The surface this nanobody covers is a largely hydrophobic helix face, bordered by a strand and by loops carrying glutamates. It belongs to a cysteine-rich CPCC domain-containing protein from Rhodobacterales. All structures here are computed, and outcomes come from predicted interface scores, not measured affinities.

Target sequence: MSDKKPNISDMFVTLIAKMEARDLSGAKDIDGWFLCPCCQQPTLTEREEYETCPLCLWIDDGQDDGDADDLLPMSENEQTLTQARANFADHGDRFTADASRDAVVQTPARKAALRYLEEVRAGKPFDIEAFHTRLAKLEEHP

Starting nanobody: DVQLVESGGGLVQPGGSLRLSCAASESLSGIKAMAWYRQGPGEQRELVAVIIAKVLTDYADSVKGRFTISRDNAKNMVYLLMSNLRPEDTAVYYCNRNEKAPWGQGTQVTVSS

Computed backbone of the complex, before any changes:
């Protein structure tokens, strides 16, 4: 049997079909910041623009709950959204634990951002400006 | 219906370069994917390059490293920069968003000495 590796045309058709089937018009936001589908935090300026979430590092290809188990063609994430969500819940980014140790530096800024979210889960009121102040420090000290 | 007009083709020697343009009649801002196709003599139309969202690009193996797709939404333009052209690149080139009819007239690229 010939090699079944997808060519660019097959990948493009598949991806376009998924993009056309999505309805992101009801995407949730807080003060104009859309929720990242991986970490559920208001980190994105738009949906489905391949923006990298500064917290969990998910690249927003438009996946969400309805297609969280799909491995999209041409995706730079190279994992399902379901896998990425589990990784974030476990250790604070989309990568597997092994890949995370090499790809993500655990800076004081990163630890502080994750700790803030733990405090919010424990009852601290969420303050989007305080959250974004912490995100800005991630960009200074990746 | 979005009307697409291709231009920039011509006769060029092997190793040469051309930049193809695709002008859209309506705004491209809501269109997340654009592509270039080509059709050689007696051949079926084939996909050569795609651009998705702002910067995600991919290419057919035969043109990787030689062709670059880009878009300028402010000008409603999609481009294909072709370099190190080969006789095998001779074709009519088309832009389209998802292989939807109607296709434009295309622009002829001929690579010959």
């Amino acid at each position: 049997m010939s090699d079944k590796k997808p060519n660019i045309s097959d990948m493009f058709v598949t991806l376009i079909a998924k993009m056309e089937a999505r309805d992101l018009s009801g995407a949730k936001d807080i003060d104009g910041w859309f929720l990242c589908p991986c970490c559920q935090q208001p980190t994105l300026t738009e949906r489905e623009e391949y923006e990298t979430c500064p917290l969990c590092l998910w690249i927003d290809d438009g996946q969400d709950d309805g297609d969280a188990d799909d491995l999209l063609p041409m995706s730079e994430n190279e994992q399902t959204l379901t896998q990425a969500r589990a990784n974030f819940a476990d250790h604070g980014d989309r990568f597997t634990a092994d890949a995370s140790r090499d790809a993500v530096v655990q800076t004081p800024a990163r630890k502080a951002a994750l700790r803030y979210l733990e405090e919010v889960r424990a009852g601290k009121p969420f303050d989007i400006e305080a959250f974004h102040t912490r995100l800005a420090k991630l960009e200074e000290h990746p | 219906d979005v009307q697409l007009v291709e231009s920039g083709g011509g006769l060029v020697q092997p190793g040469g370069s051309l930049r193809l343009s695709c002008a859209a009649s309506e705004s491209l801002s809501g269109i997340k994917a654009m592509a270039w196709y080509r059709q050689g003599p007696g051949e079926q139309r084939e996909l050569v390059a795609v651009i998705i969202a702002k910067v995600l690009t991919d290419y057919a193996d035969s043109v990787k490293g030689r062709f670059t797709i880009s878009r300028d939404n402010a000008k409603n333009m999609v481009y294909l920069l072709m370099s190190n052209l080969r006789p095998e690149d001779t074709a009519v080139y088309y832009c389209n968003r998802n292989e939807k009819a109607p296709w434009g007239q295309g622009t002829q690229v001929t690579v010959s000495s």

Numbering runs sequentially along each chain, not by an antibody scheme, and replacements are always in the binder. At the start, the binder's CDR2, framework L47 and CDR1 alanines cover the target's I8, F12, L15, I16, M19, Y50 and M74. Binder K32 and K100 form salt bridges with target E49 and E20, respectively. This design is the first running best.

## Mutant 1

What does V50K+D58E+Y59H, all in CDR2, do to the starting design?

Result: Predicted affinity falls sharply. Binder V50 lay against target I8 and F12, D58 against I8 and M74, and Y59 only grazed I8. The mutant has no reliable pose. Burying a lysine among hydrophobic residues is a plausible cost, though the replacements cannot be separated.

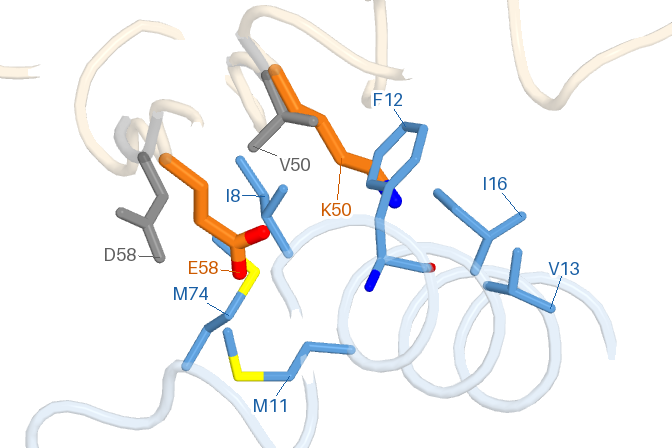
V50K and D58E overlaid on the earlier pose near target I8, F12 and M74, with old side chains gray, new ones orange and target residues blue. Only one of the repeated predictions is pictured each time, with dashes for its possible hydrogen bonds; the discussion ignores those that don't recur across predictions.

## Mutant 2

How does I52V+Y59K fare?

Result: It scores below the running best. Binder I52 sat centrally, touching target F12, L15, M19, Y50 and M74. Valine is a carbon shorter and may fill that space less well, but the pose is too uncertain to tell its effect from that of Y59K.

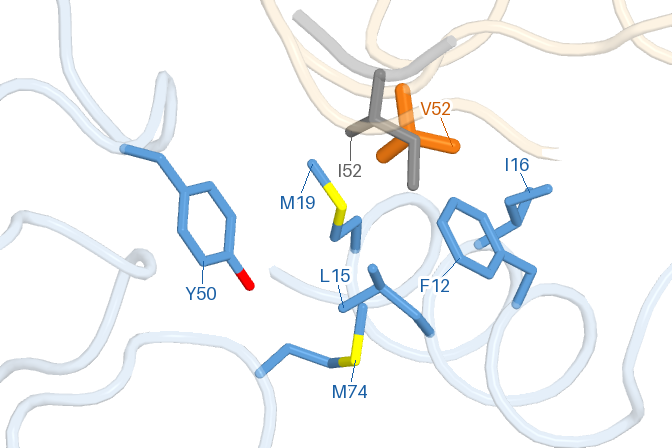
I52V among target F12, L15, M19, Y50 and M74.

## Mutant 3

What happens with K32P+I52M?

Result: This mutant is far inferior by the score, and its placement is uncertain. In CDR1, K32 touched target M19 and E48 and paired with E49. Proline cannot form that salt bridge and constrains the backbone, while methionine puts a more flexible chain at the central position 52. Either could matter.

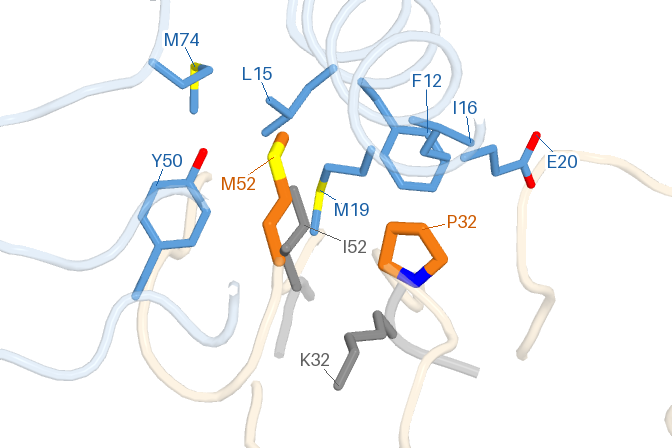
I52M and K32P with target F12, L15, M19 and Y50.

## Mutant 4

Does I52V+D58M change the prediction?

Result: Predicted affinity is about level, and the starting design stays. Binder V52 keeps target L15, M19 and Y50 but loses F12 and M74. M58 touches I8 and M74 as aspartate did, and binder K54 gains a salt bridge to target E46. Valine is thus tolerable here: perhaps Y59K hurt mutant 2, or D58M compensates now.

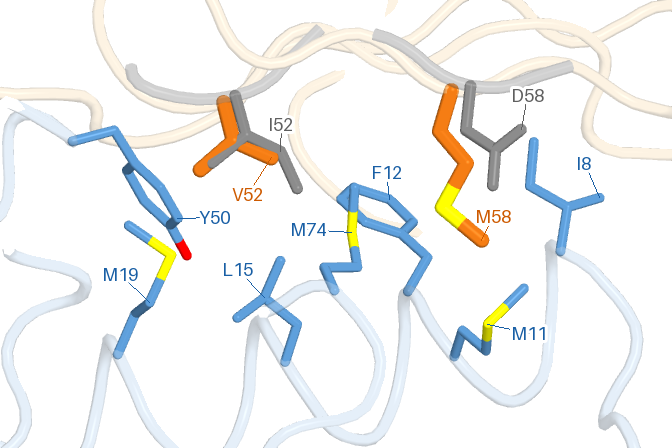
I52V and D58M beside target I8, L15, M19, Y50 and M74.

## Mutant 5

What does L56N do on its own in CDR2?

Result: Predicted affinity rises, and L56N joins the running best. Leucine rested on target Y50 and E76. Asparagine keeps Y50 and hydrogen-bonds to the backbone of M74, which suggests that a small amide suits this partly polar edge. Binder K54 also pairs with target E46, while V50 loses target I8 and I52 loses F12.

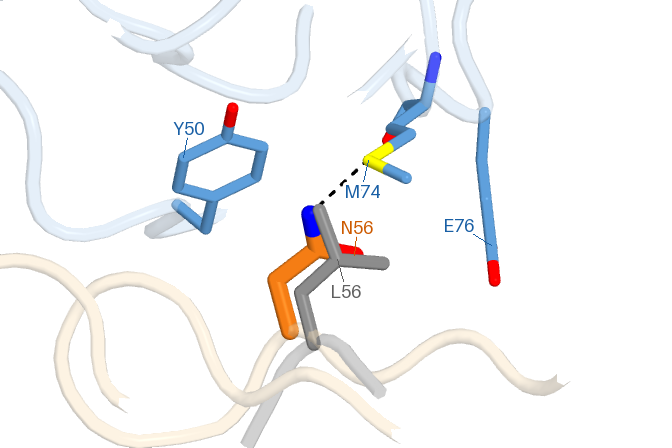
L56N beside target Y50, M74 and E76.

## Mutant 6

With N56 in place, how does V50K+D58Y+N98S compare?

Result: It scores far below the running best and yields no dependable pose. Binder V50 touched target F12 and M74, and D58 touched I8. In CDR3, N98 lay on F12 and I16 and hydrogen-bonded to E20. Both mutants containing V50K drop steeply, consistent with a cost for buried charge, although neither isolates it.

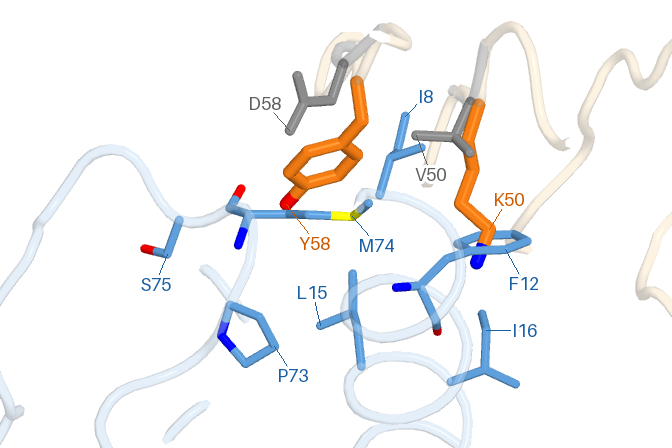
V50K and D58Y laid onto the earlier pose, near target I8, F12 and M74.

## Mutant 7

What follows from A33M+K54Y+D58M?

Result: Predicted affinity is much lower. Binder M33 reaches beyond alanine's contact with target F12 to L15, I16 and M19, and M58 adds M11 and M74 to its contact with I8. Y54 gives up the E46 salt bridge and finds no steady partner. That loss, or crowding at position 33, may outweigh the added hydrophobic contact.

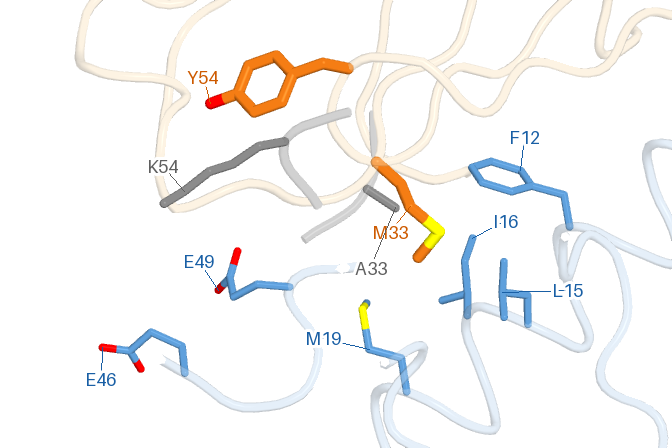
A33M and K54Y with target F12, L15, I16, M19 and E46.

## Mutant 8

Where does K32R+A53S land?

Result: It is far inferior by the score. Binder K32 paired with target E49, and A53 fitted against E49 and Y50. Arginine keeps the charge and serine adds only a hydroxyl, yet no trustworthy pose emerges. This corner may be sensitive to shape or polarity, but contacts cannot settle that.

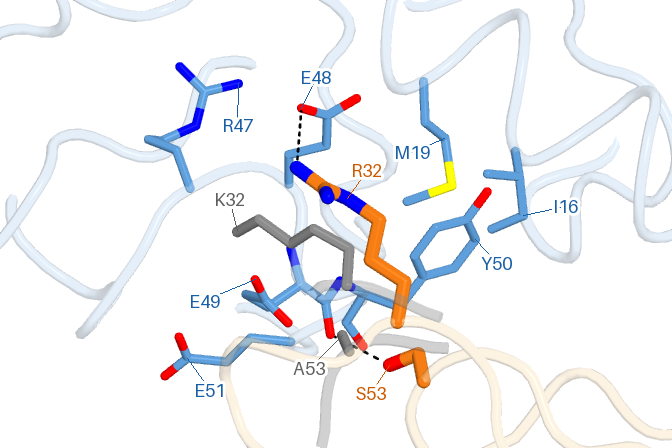
K32R and A53S near target M19, E48, E49 and Y50.

## Mutant 9

What is the effect of N56F+K100G?

Result: Predicted affinity falls. Binder F56 trades the backbone hydrogen bond for packing on target F12, L15, Y50 and M74, and G100 loses the E20 salt bridge. The pose shifts, taking binder A33 and A35 off target F12. The ring may be making room for itself at the expense of the existing fit.

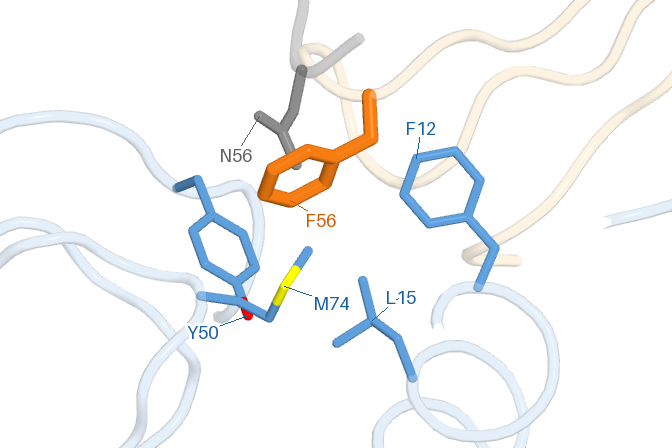
N56F among target F12, L15, Y50 and M74.

## Mutant 10

How does D58V+N98G compare with the running best?

Result: It is superior by the score, and both replacements are carried forward. Binder V58 touches target M74 as well as I8, whereas G98 gives up the E20 hydrogen bond and only brushes F12 and I16. Exchanging a carboxylate for a compact hydrophobic group beside I8 is a reasonable explanation, though glycine may contribute.

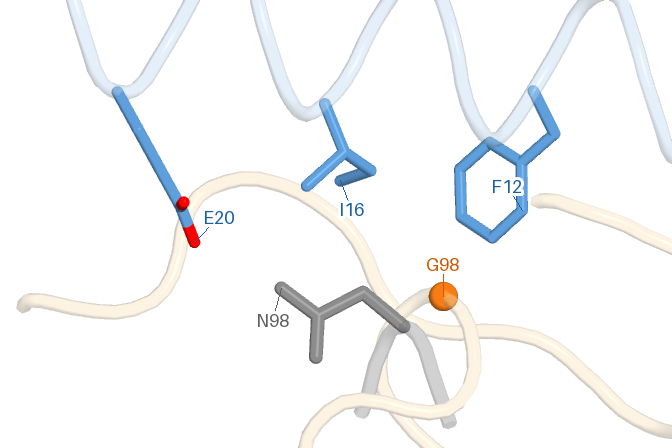
N98G beside target F12, I16 and E20.

## Mutant 11

What does L28I+A33P+G98N bring?

Result: The score is essentially unchanged, so the running best stands. Binder position 28 has no steady contact either way. P33 adds target I16 to F12 and M19, while N98 only skims I16 and E20. Binder K32 gains a hydrogen bond to the backbone of target E48, but N56 loses its bond to M74, so gains and losses may cancel.

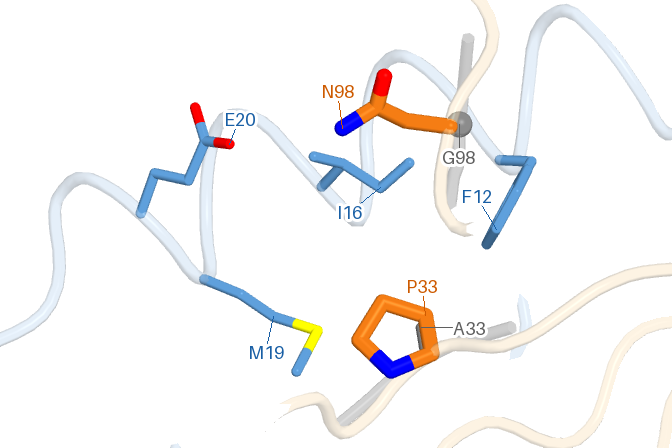
A33P and G98N near target F12, I16, M19 and E20.

## Mutant 12

Does G30K alone, in CDR1, make a difference?

Result: Predicted affinity holds about steady, and the replacement is not kept. Neither glycine nor lysine makes lasting contact with the target, which probably explains the indifference.

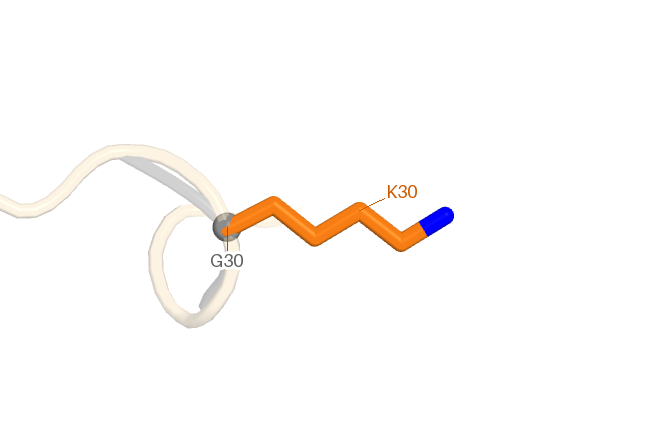
G30K, with no target residue close enough to draw.

## Mutant 13

How does the design respond to A53L+G98D?

Result: The mutant scores below the running best. Binder L53 spreads from target E49 onto M19, E48 and Y50, and binder K32 switches its salt bridge from E49 to E48. D98 brings a negative charge near target E20. Repulsion there, or leucine displacing K32, could account for the drop.

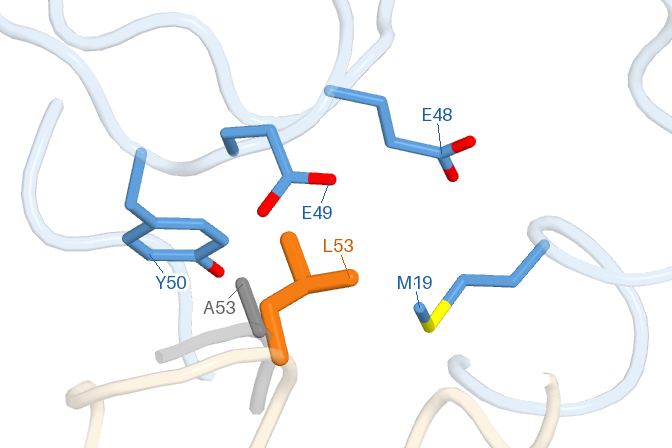
A53L against target M19, E48, E49 and Y50.

## Mutant 14

What comes of G30K+V55T+K100D?

Result: Predicted affinity is higher, and all three enter the running best. Binder K100 had been resting on target I16, no longer paired with E20, and none of the new residues touches the target steadily. G30K was neutral alone, which points toward V55T, K100D or the combination. The contacts do not explain the gain.

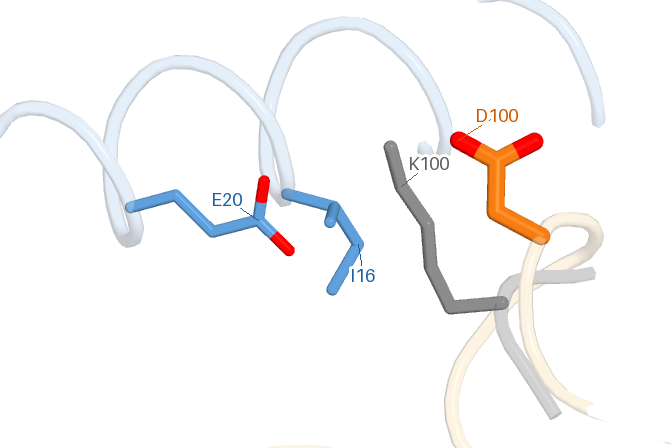
K100D with target I16 and E20.

## Mutant 15

How does N56F+V58Q fare?

Result: It is inferior by the score. Binder F56 lies on target Y50 and E76 without the hydrogen bond to the M74 backbone. Q58 makes such a bond instead but loses I8. Binder I52 also leaves M74, E99 loses a hydrogen bond to target S9, and D100 approaches the like-charged E20. The relocated bond apparently cannot offset these changes.

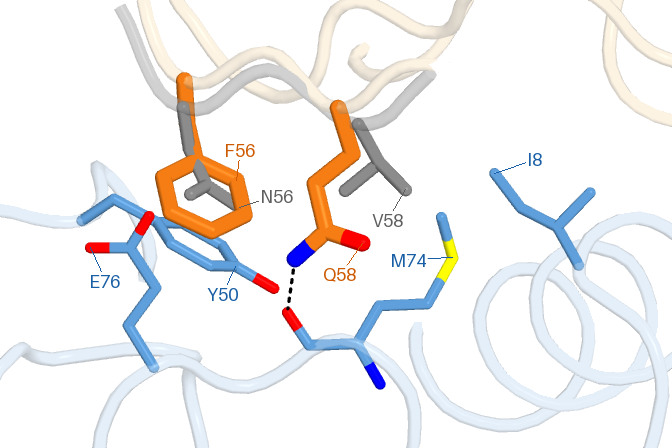
N56F and V58Q beside target I8, Y50, M74 and E76.

## Mutant 16

What happens with K30S+N56K+V58D?

Result: Predicted affinity drops steeply. Binder position 30 stays clear of the target. K56 keeps target Y50 and the M74 backbone bond and adds a salt bridge to E76, while D58 touches I8 and M74 as valine did. Returning a charge to that hydrophobic spot may be costly, as mutant 10 suggests, but the contacts alone would not foretell so large a fall.

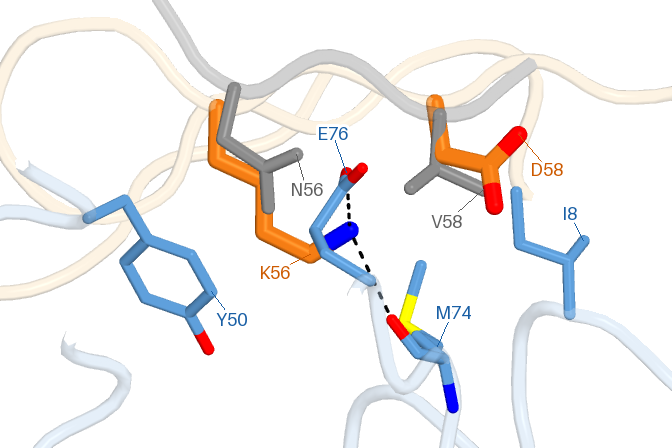
N56K and V58D beside target I8, Y50, M74 and E76.

## What the target wants

The best design overall is mutant 14, which carries G30K+V55T+L56N+D58V+N98G+K100D. It scores far above the start, with a confidently predicted interface.

Final sequence: DVQLVESGGGLVQPGGSLRLSCAASESLSKIKAMAWYRQGPGEQRELVAVIIAKTNTVYADSVKGRFTISRDNAKNMVYLLMSNLRPEDTAVYYCNRGEDAPWGQGTQVTVSS

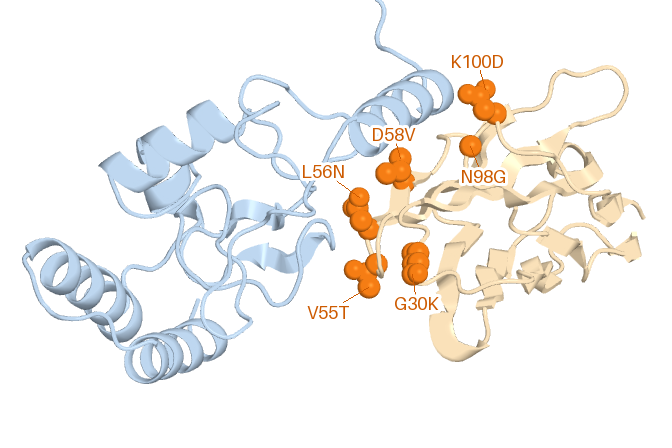
The final complex, target pale blue and binder pale orange, with side chains that differ from the start as orange spheres.

The predictions favor small to medium hydrophobic side chains over the target's helix and neighboring Y50 and M74. Binder A33, A35, L47 and V50 surround target F12, I52 covers L15, Y50 and M74, and V58 meets I8 and M74.

At the edges, they favor asparagine at binder position 56, the only gain traced to a single replacement, where it can reach the target's M74 backbone. They also favor keeping binder K32 and A53 beside target E49. Binder E99 hydrogen-bonds to target S9, while the starting polar contacts with E20 appear dispensable.

The predictions discourage charge at binder positions 50 and 58, bulky residues at 33 and 53, phenylalanine at 56 and aspartate at 98, though each warning rests on mutants with several replacements. Extra contacts alone do not reliably raise predicted affinity against this surface.